User: What surface does this nanobody cover on its target, a DUF4738 domain-containing protein from Bacteroidaceae?

Target: MSRRYLFAFMLVVGYLLSSCNETKNKINDKNTRDTISVDLSIKPGQVERKHKVIPFDSVNVDSIVGNYHVLYKTQDNGQVVTYPITDGKEKYTECYANGDVVLTINKDGKDILLNRKIQRDDFRAFIPEKEIVKYILSNFSIREVRDNEIAFDISFCIPDTDIYYPFEFIVSDNGSIKINEIIVEESDM

Starting nanobody: EVQLQASGGGLVQAGGSLRLSCAASGRTSSNGPMAWFRQAPGKEREFVTAINLRSGDTSYTDSVKGRFTISRDNAKNTVYLEMNSLKPEDTAVYYCATNRAVASSRYVPEEFYFYWGQGTQVTVSS

In silico complex, binder last:
């Protein structure tokens, strides 16, 4: 199996994981929301679903890929993104919690990155200010190991839609970081 | 940084035809949605048609199906709206709009179009 086929396969999987179409699972992560005072006076279970904050689904990964030991955690970052929704005759606001990545990379016993925070607003060179405020972190995963570097997929999406921006996040062995926007091709359907 | 330029509007008699163009410049996307909306005087802006620039899939509001055709020329970063069998109720300012992000849906809610052209007037006389 060539690296080209693994690369293409991971892109297809990354695309599916990058989309926000599968937003049905809300999991209440206890109390990281206690301090968020977005207009949330509404009771749970009301017919009006205004101001409910859908929690961020955190993940933790501990993986060895080649000579790299990769640890990362995605976690609620305290941001809440709001969406005015018109659904037929109803208008309401949906609120989604956003998250950050915390990344540690070790290679051959040396820390290349240690607890490096990666956040949505680091991507302002690619997603203009008027757009970026409407996106949340949707995926972070290992893409592949290359010569003297390791690449990750990272993406941001508009929740409950299939609208997203996919990026490649590349960490060189010297700790330098490069970000490339991924071009999604028609044949990936 | 995306700029959209809508053109091709004008005055036409009922039953006539017009072709609108929406040319995109700046940082463009070949993977997202491009749509036409219209606004008649005193009315809310309404969806007319959209094309997904990646797949070529299209959607149309019911009142224009069979009369309007949206198409793309990705090499020119341009989307076209061929309007046939025009009716007085088609009179409106027509706006093109887009999002730079990737999408697979041919329909995207109006709230998620972040870049809008200035519009082009279509007037259909009876």

Expert: It covers a patch of strands and loops that mixes acidic and hydrophobic residues. CDR3 lies across the target's Glu131, Ile158 and Asp162 through Tyr165, while CDR1 and CDR2 reach the stretch from Glu181 to Glu186. Numbering is sequential along each chain, with no antibody scheme. All structures and outcomes here are computed, so they are plausible but untested.

User: The first step is Arg54→Leu, in CDR2. What happens?

Expert: Predicted affinity is higher. Leucine keeps arginine's packing against target Val184, Glu185 and Glu186 and adds Met189, so a nonpolar side chain seems to suit the spot. Binder Arg100 loses its contact with target Pro128 and its salt bridge to Glu131, yet this design becomes the template, the base for further mutations.

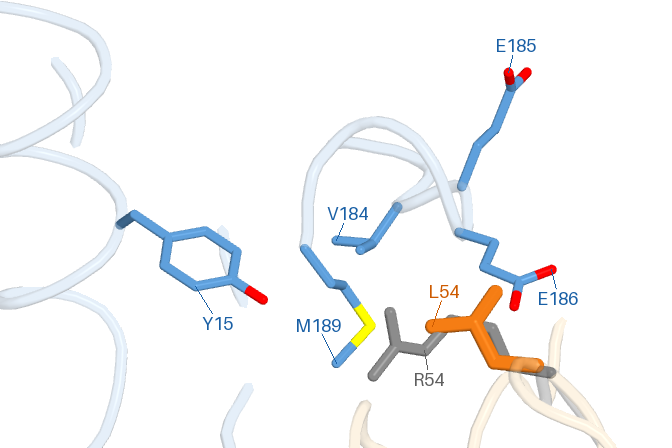
Arg54→Leu beside Val184, Glu185, Glu186 and Met189, with the old side chain gray, the new one orange and target residues blue. Each close-up shows one of several predicted models, with close polar atoms joined by dashes; the text follows the consensus of the predictions, so the two can differ.

User: What about Ser55→Ala/Tyr115→Glu?

Expert: The pair ranks worse and is dropped. In CDR3, Tyr115 packs against target Glu131 and hydrogen-bonds to it, whereas glutamate brings a like charge close. That repulsion probably matters more than Ser55 losing its faint touch on target Glu186.

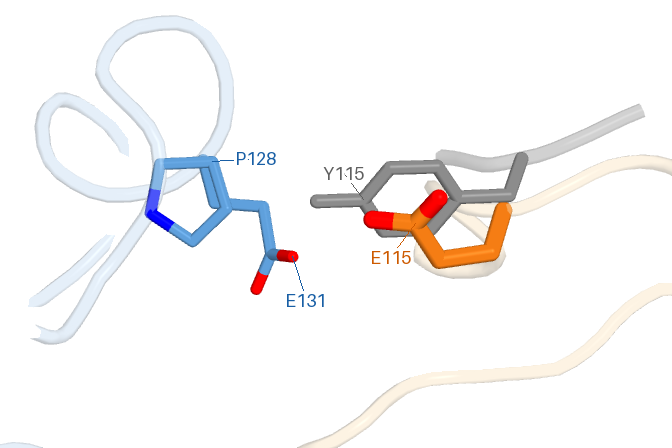
Tyr115→Glu near the target's Pro128 and Glu131.

User: And Asn99→Met/Ala101→Met, both in CDR3?

Expert: That is a predicted loss, so the template stays. Met99 only grazes the target. Met101 adds target Ile158 and Ile163 to alanine's contacts, but the pose shifts, and binder Ser105 loses a hydrogen bond to target Asp162. The extra bulk may unseat the loop.

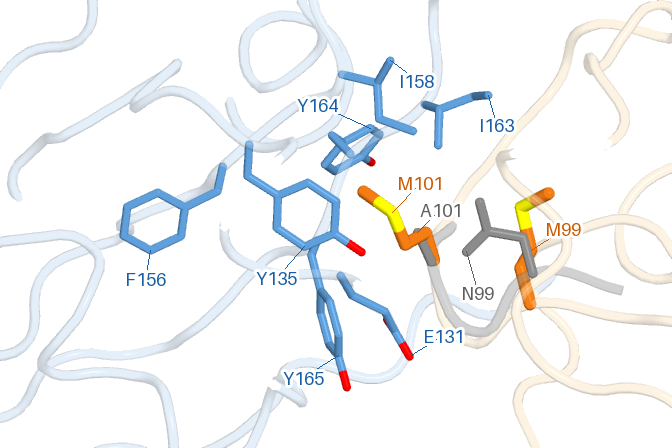
Asn99→Met/Ala101→Met among target Tyr135, Ile158, Ile163 and Tyr165.

User: How does Ser104→Arg do, further along CDR3?

Expert: It ranks about the same and is not kept. Serine's hydrogen bonds to target Asp162 give way to packing on Asp162, Tyr164 and Met189 and a hydrogen bond to Tyr164, apparently an even trade.

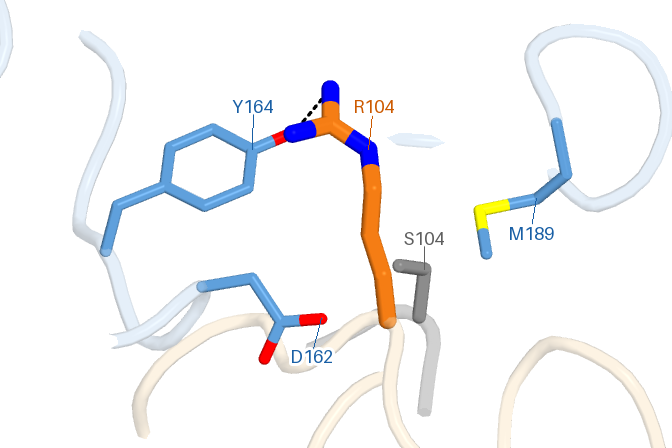
Ser104→Arg with target Asp162, Tyr164 and Met189.

User: Then Arg100→Thr/Ala101→Gly/Ser104→Arg?

Expert: The modelled interface improves, and all three enter the template. Arg100 reaches out to target Phe126, Tyr165 and Glu181. Threonine instead packs on Pro128 and Glu131 and hydrogen-bonds to Glu131 and Tyr165 through both backbone and side chain. Gly101 gives up alanine's packing, and Arg104 makes a backbone hydrogen bond with target Asp162. Since Arg104 alone is neutral, the gain likely needs the mutation at 100, 101 or both.

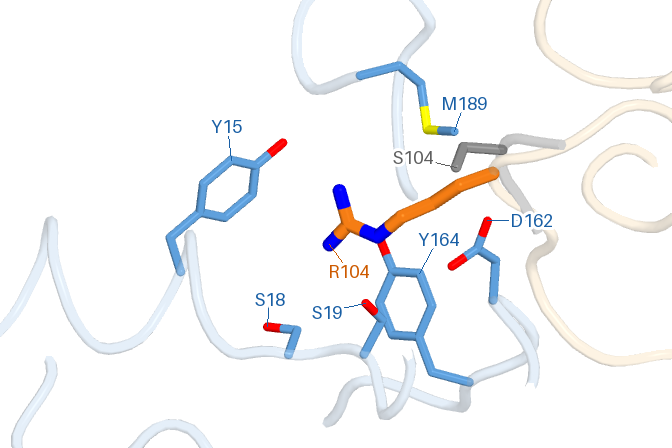
Ser104→Arg amid target Ser19, Asp162, Tyr164 and Met189.

User: What comes of Asn31→Arg/Leu54→Arg/Thr100→Ser?

Expert: A large predicted loss, and the template is unchanged. In CDR1, Arg31 gains a salt bridge to target Glu181, but the pose shifts. Ser100 keeps threonine's hydrogen bonds while losing its packing on target Pro128 and Glu131, and Arg54 undoes the earlier favorable mutation. Either could contribute.

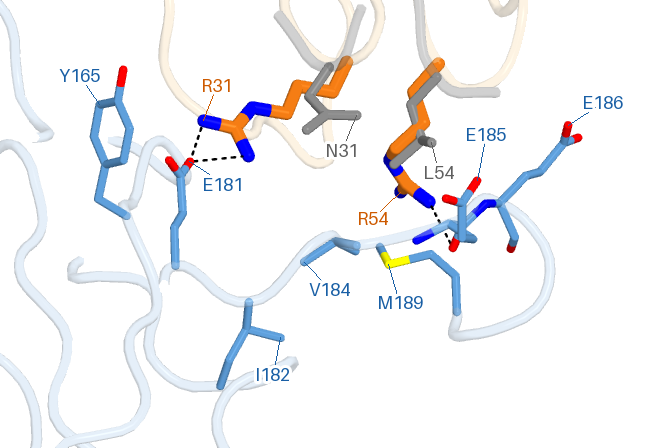
Asn31→Arg/Leu54→Arg along target Glu181, Val184, Glu186 and Met189.

User: Next is Thr28→Ile/Leu54→Ser/Arg104→Leu.

Expert: This is inferior by the score and is set aside. Position 28 in CDR1 has no lasting contact either way. Ser54 swaps all of leucine's packing for a hydrogen bond to the backbone of target Glu186, and Leu104 falls short of Met189. Thinner coverage there is a plausible cause.

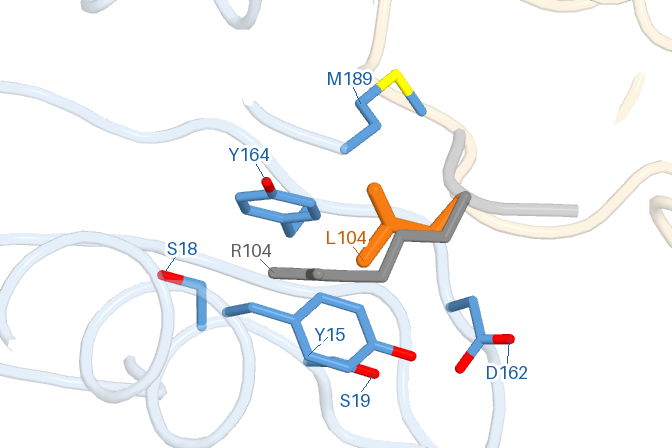
Arg104→Leu near target Asp162, Tyr164 and Met189.

User: And Thr100→Leu/Phe114→Gln?

Expert: It ranks far worse and is discarded. No reliable pose emerges, so the new contacts are unknown. Leucine lacks the hydroxyl that bonds to target Glu131 and Tyr165, and glutamine lacks the ring that CDR3's Phe114 lays against target Lys130, Glu131, Lys134 and Ile158.

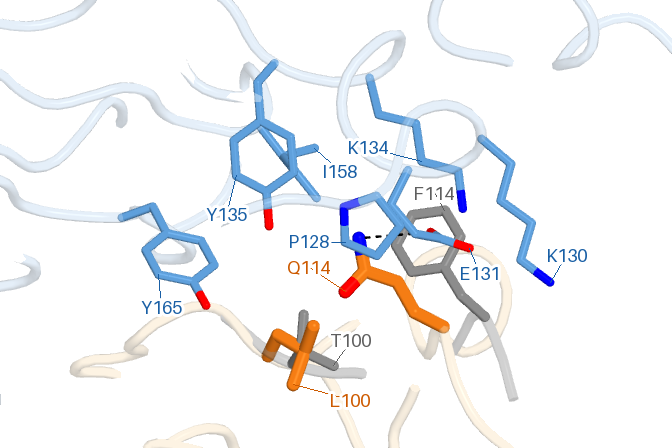
Thr100→Leu/Phe114→Gln with target Glu131, Lys134, Ile158 and Tyr165.

User: What does Asn99→Trp/Gly101→Tyr do?

Expert: The modelled interface deteriorates sharply, and neither is kept. The binder cannot be placed with confidence. Gly101 lies close to target Tyr135, Ile163 and Tyr165, so I suspect there is too little room for large rings, as the methionine pair also suggests.

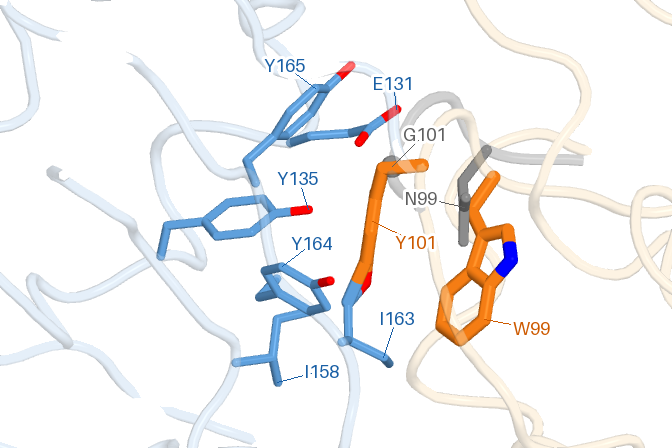
Asn99→Trp/Gly101→Tyr beside target Tyr135, Ile163 and Tyr165.

User: How about Asn31→Arg/Ser55→Thr?

Expert: These are superior by the score and join the template. Asn31 merely brushes target Val184, while arginine packs on Tyr165 and pairs its charge with Glu181. Thr55 adds a light touch on target Met189. The salt bridge is the likelier source, though it also forms in the earlier losing triple and cannot ensure a gain.

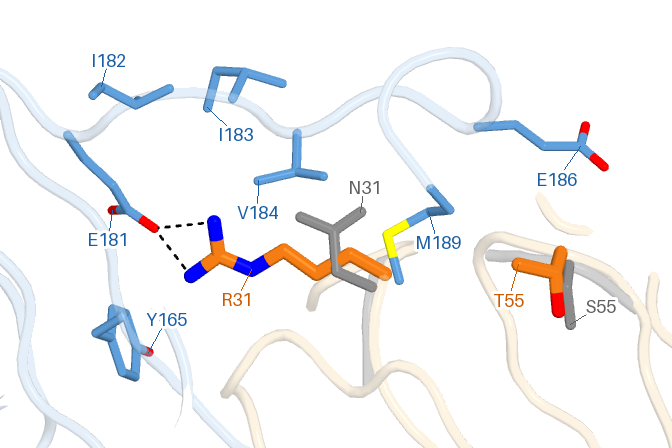
Asn31→Arg/Ser55→Thr with target Tyr165, Glu181, Glu186 and Met189.

User: Now Asn99→Phe/Phe112→Arg, both in CDR3?

Expert: The ranking is essentially unchanged, so the template stands. Phe99 packs on target Ile163, which asparagine only skims. Arg112 retains phenylalanine's contacts with target Tyr83 and Ile158 and exchanges Thr161 for Ile163. Its long chain may stand in for the ring, or the two mutations may offset each other.

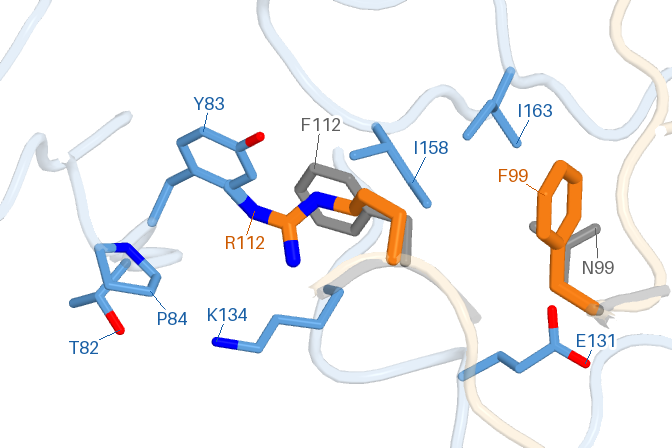
Asn99→Phe/Phe112→Arg near target Tyr83, Ile158 and Ile163.

User: And Val102→Tyr/Val108→Met/Phe112→Glu, in the same loop?

Expert: Predicted affinity is lower, and none carries forward. Tyr102 keeps valine's backbone bond with target Tyr164 and adds contacts, but binder Leu54 loses target Val184. Met108 rests on target Ile163 as valine does. Glu112 holds only target Tyr83, and releasing Ile158 and Thr161 may be part of the cost.

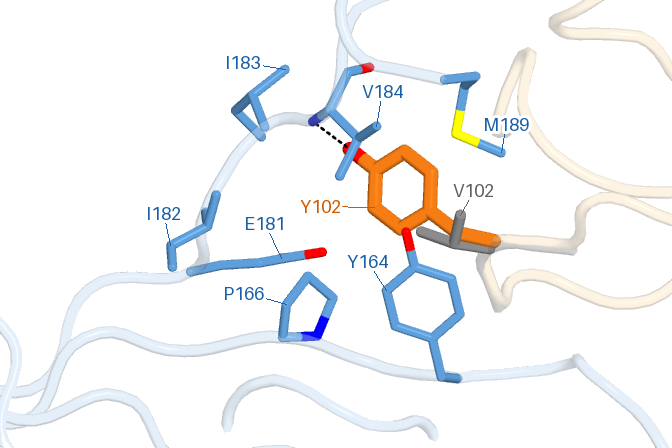
Val102→Tyr beside target Tyr164, Pro166, Ile183 and Val184.

User: What about Leu54→Phe/Glu111→Tyr/Tyr115→Lys?

Expert: The design is far inferior by the score and is dropped. Tyr111 in CDR3 gains packing on target Tyr83, Pro84 and Lys134, but Phe54 loses Glu185. Lys115 makes no stable contact, despite a charge that could complement target Glu131. Binder Glu1, Thr100 and Phe114 also lose contacts with target Lys130 or Glu131, which suggests that this edge loosens.

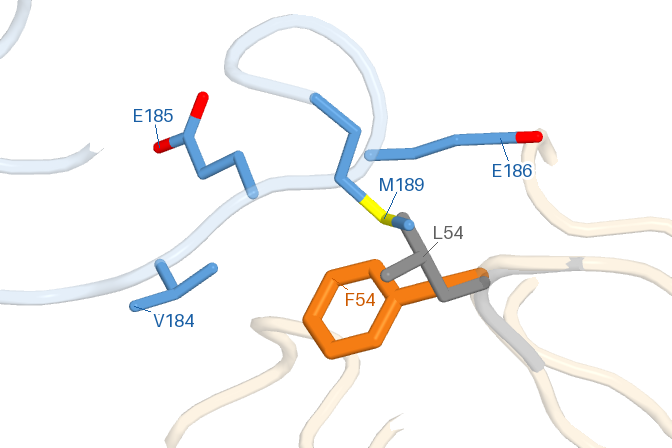
Leu54→Phe near target Val184, Glu185, Glu186 and Met189, with the old binder laid onto the new pose.

User: Then Ala103→Leu/Tyr107→Pro, in CDR3?

Expert: That brings a predicted gain and becomes the template. Leu103 packs on target Asp162, which alanine hardly reaches, and binder Arg104 and Arg106 gain backbone hydrogen bonds to the same residue. Position 107 has no lasting target contact before or after. Proline may steady the loop, but the two effects cannot be separated.

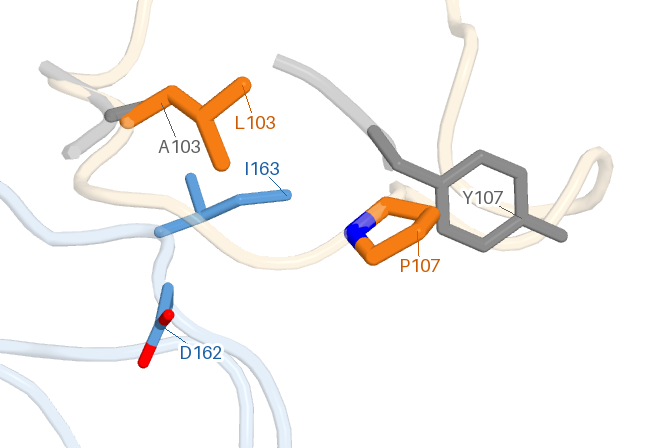
Ala103→Leu/Tyr107→Pro by target Asp162 and Ile163.

User: How does Thr100→His fare?

Expert: It ranks worse, so threonine stays. Histidine still packs on and hydrogen-bonds to target Glu131, but loses Pro128, Tyr165 and the backbone bonds. The ring seems a poorer fit than a compact side chain with a hydroxyl.

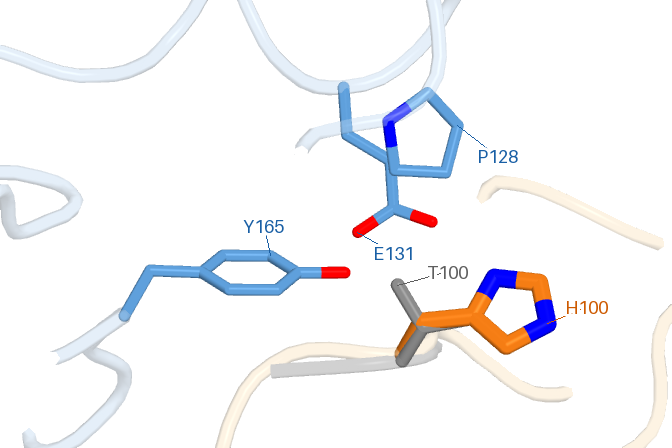
Thr100→His among target Pro128, Glu131 and Tyr165.

User: And Phe112→Gly/Phe114→Trp?

Expert: Predicted affinity is much lower, and the template holds. Gly112 trades all of phenylalanine's packing for a backbone hydrogen bond to target Tyr83. Trp114 keeps target Lys134 and Ile158 but loses Lys130 and Glu131, so a bigger ring evidently does not guarantee more coverage.

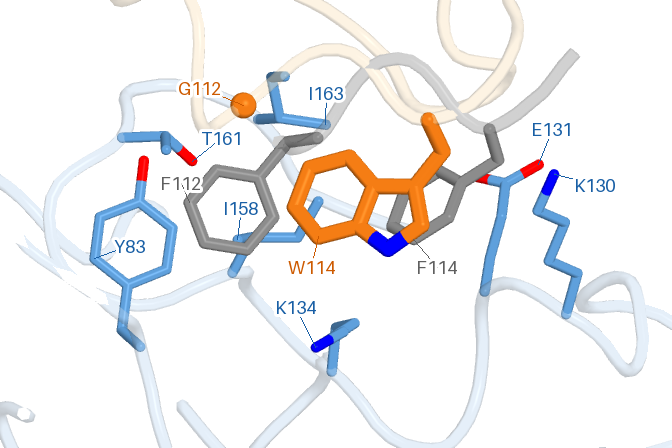
Phe112→Gly/Phe114→Trp with target Tyr83, Lys130, Glu131 and Ile158.

User: Which design is best overall, and what does this target want?

Expert: The best carries Asn31→Arg/Arg54→Leu/Ser55→Thr/Arg100→Thr/Ala101→Gly/Ala103→Leu/Ser104→Arg/Tyr107→Pro. It ranks far better than the start, with a confidently predicted interface.

Its sequence: EVQLQASGGGLVQAGGSLRLSCAASGRTSSRGPMAWFRQAPGKEREFVTAINLLTGDTSYTDSVKGRFTISRDNAKNTVYLEMNSLKPEDTAVYYCATNTGVLRSRPVPEEFYFYWGQGTQVTVSS

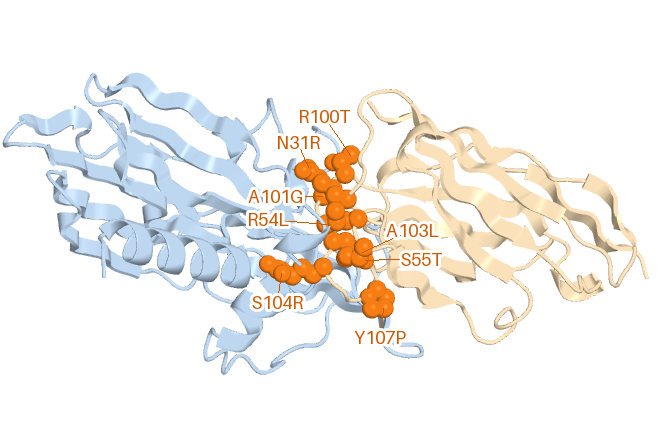
The final complex, with the target pale blue, the binder pale orange and side chains that differ from the start as orange spheres.

The predictions favor a CDR3 whose backbone hydrogen-bonds to target Asp162 and Tyr164, with threonine at binder position 100 linking target Glu131 and Tyr165 and a small residue at 101. They favor leucine at 54 against the target's Val184 to Met189 stretch, and arginine at 31 facing target Glu181. Binder Phe114 and Tyr115 cover target Lys130 and Glu131, while position 112 appears to need enough nonpolar reach to span target Tyr83 and Ile158.

They argue against bulk at 101, an acid facing target Glu131, and trading broad packing for a lone hydrogen bond. Most of these preferences come from combined mutations, so leucine at 54 and threonine over histidine at 100 have the most direct support.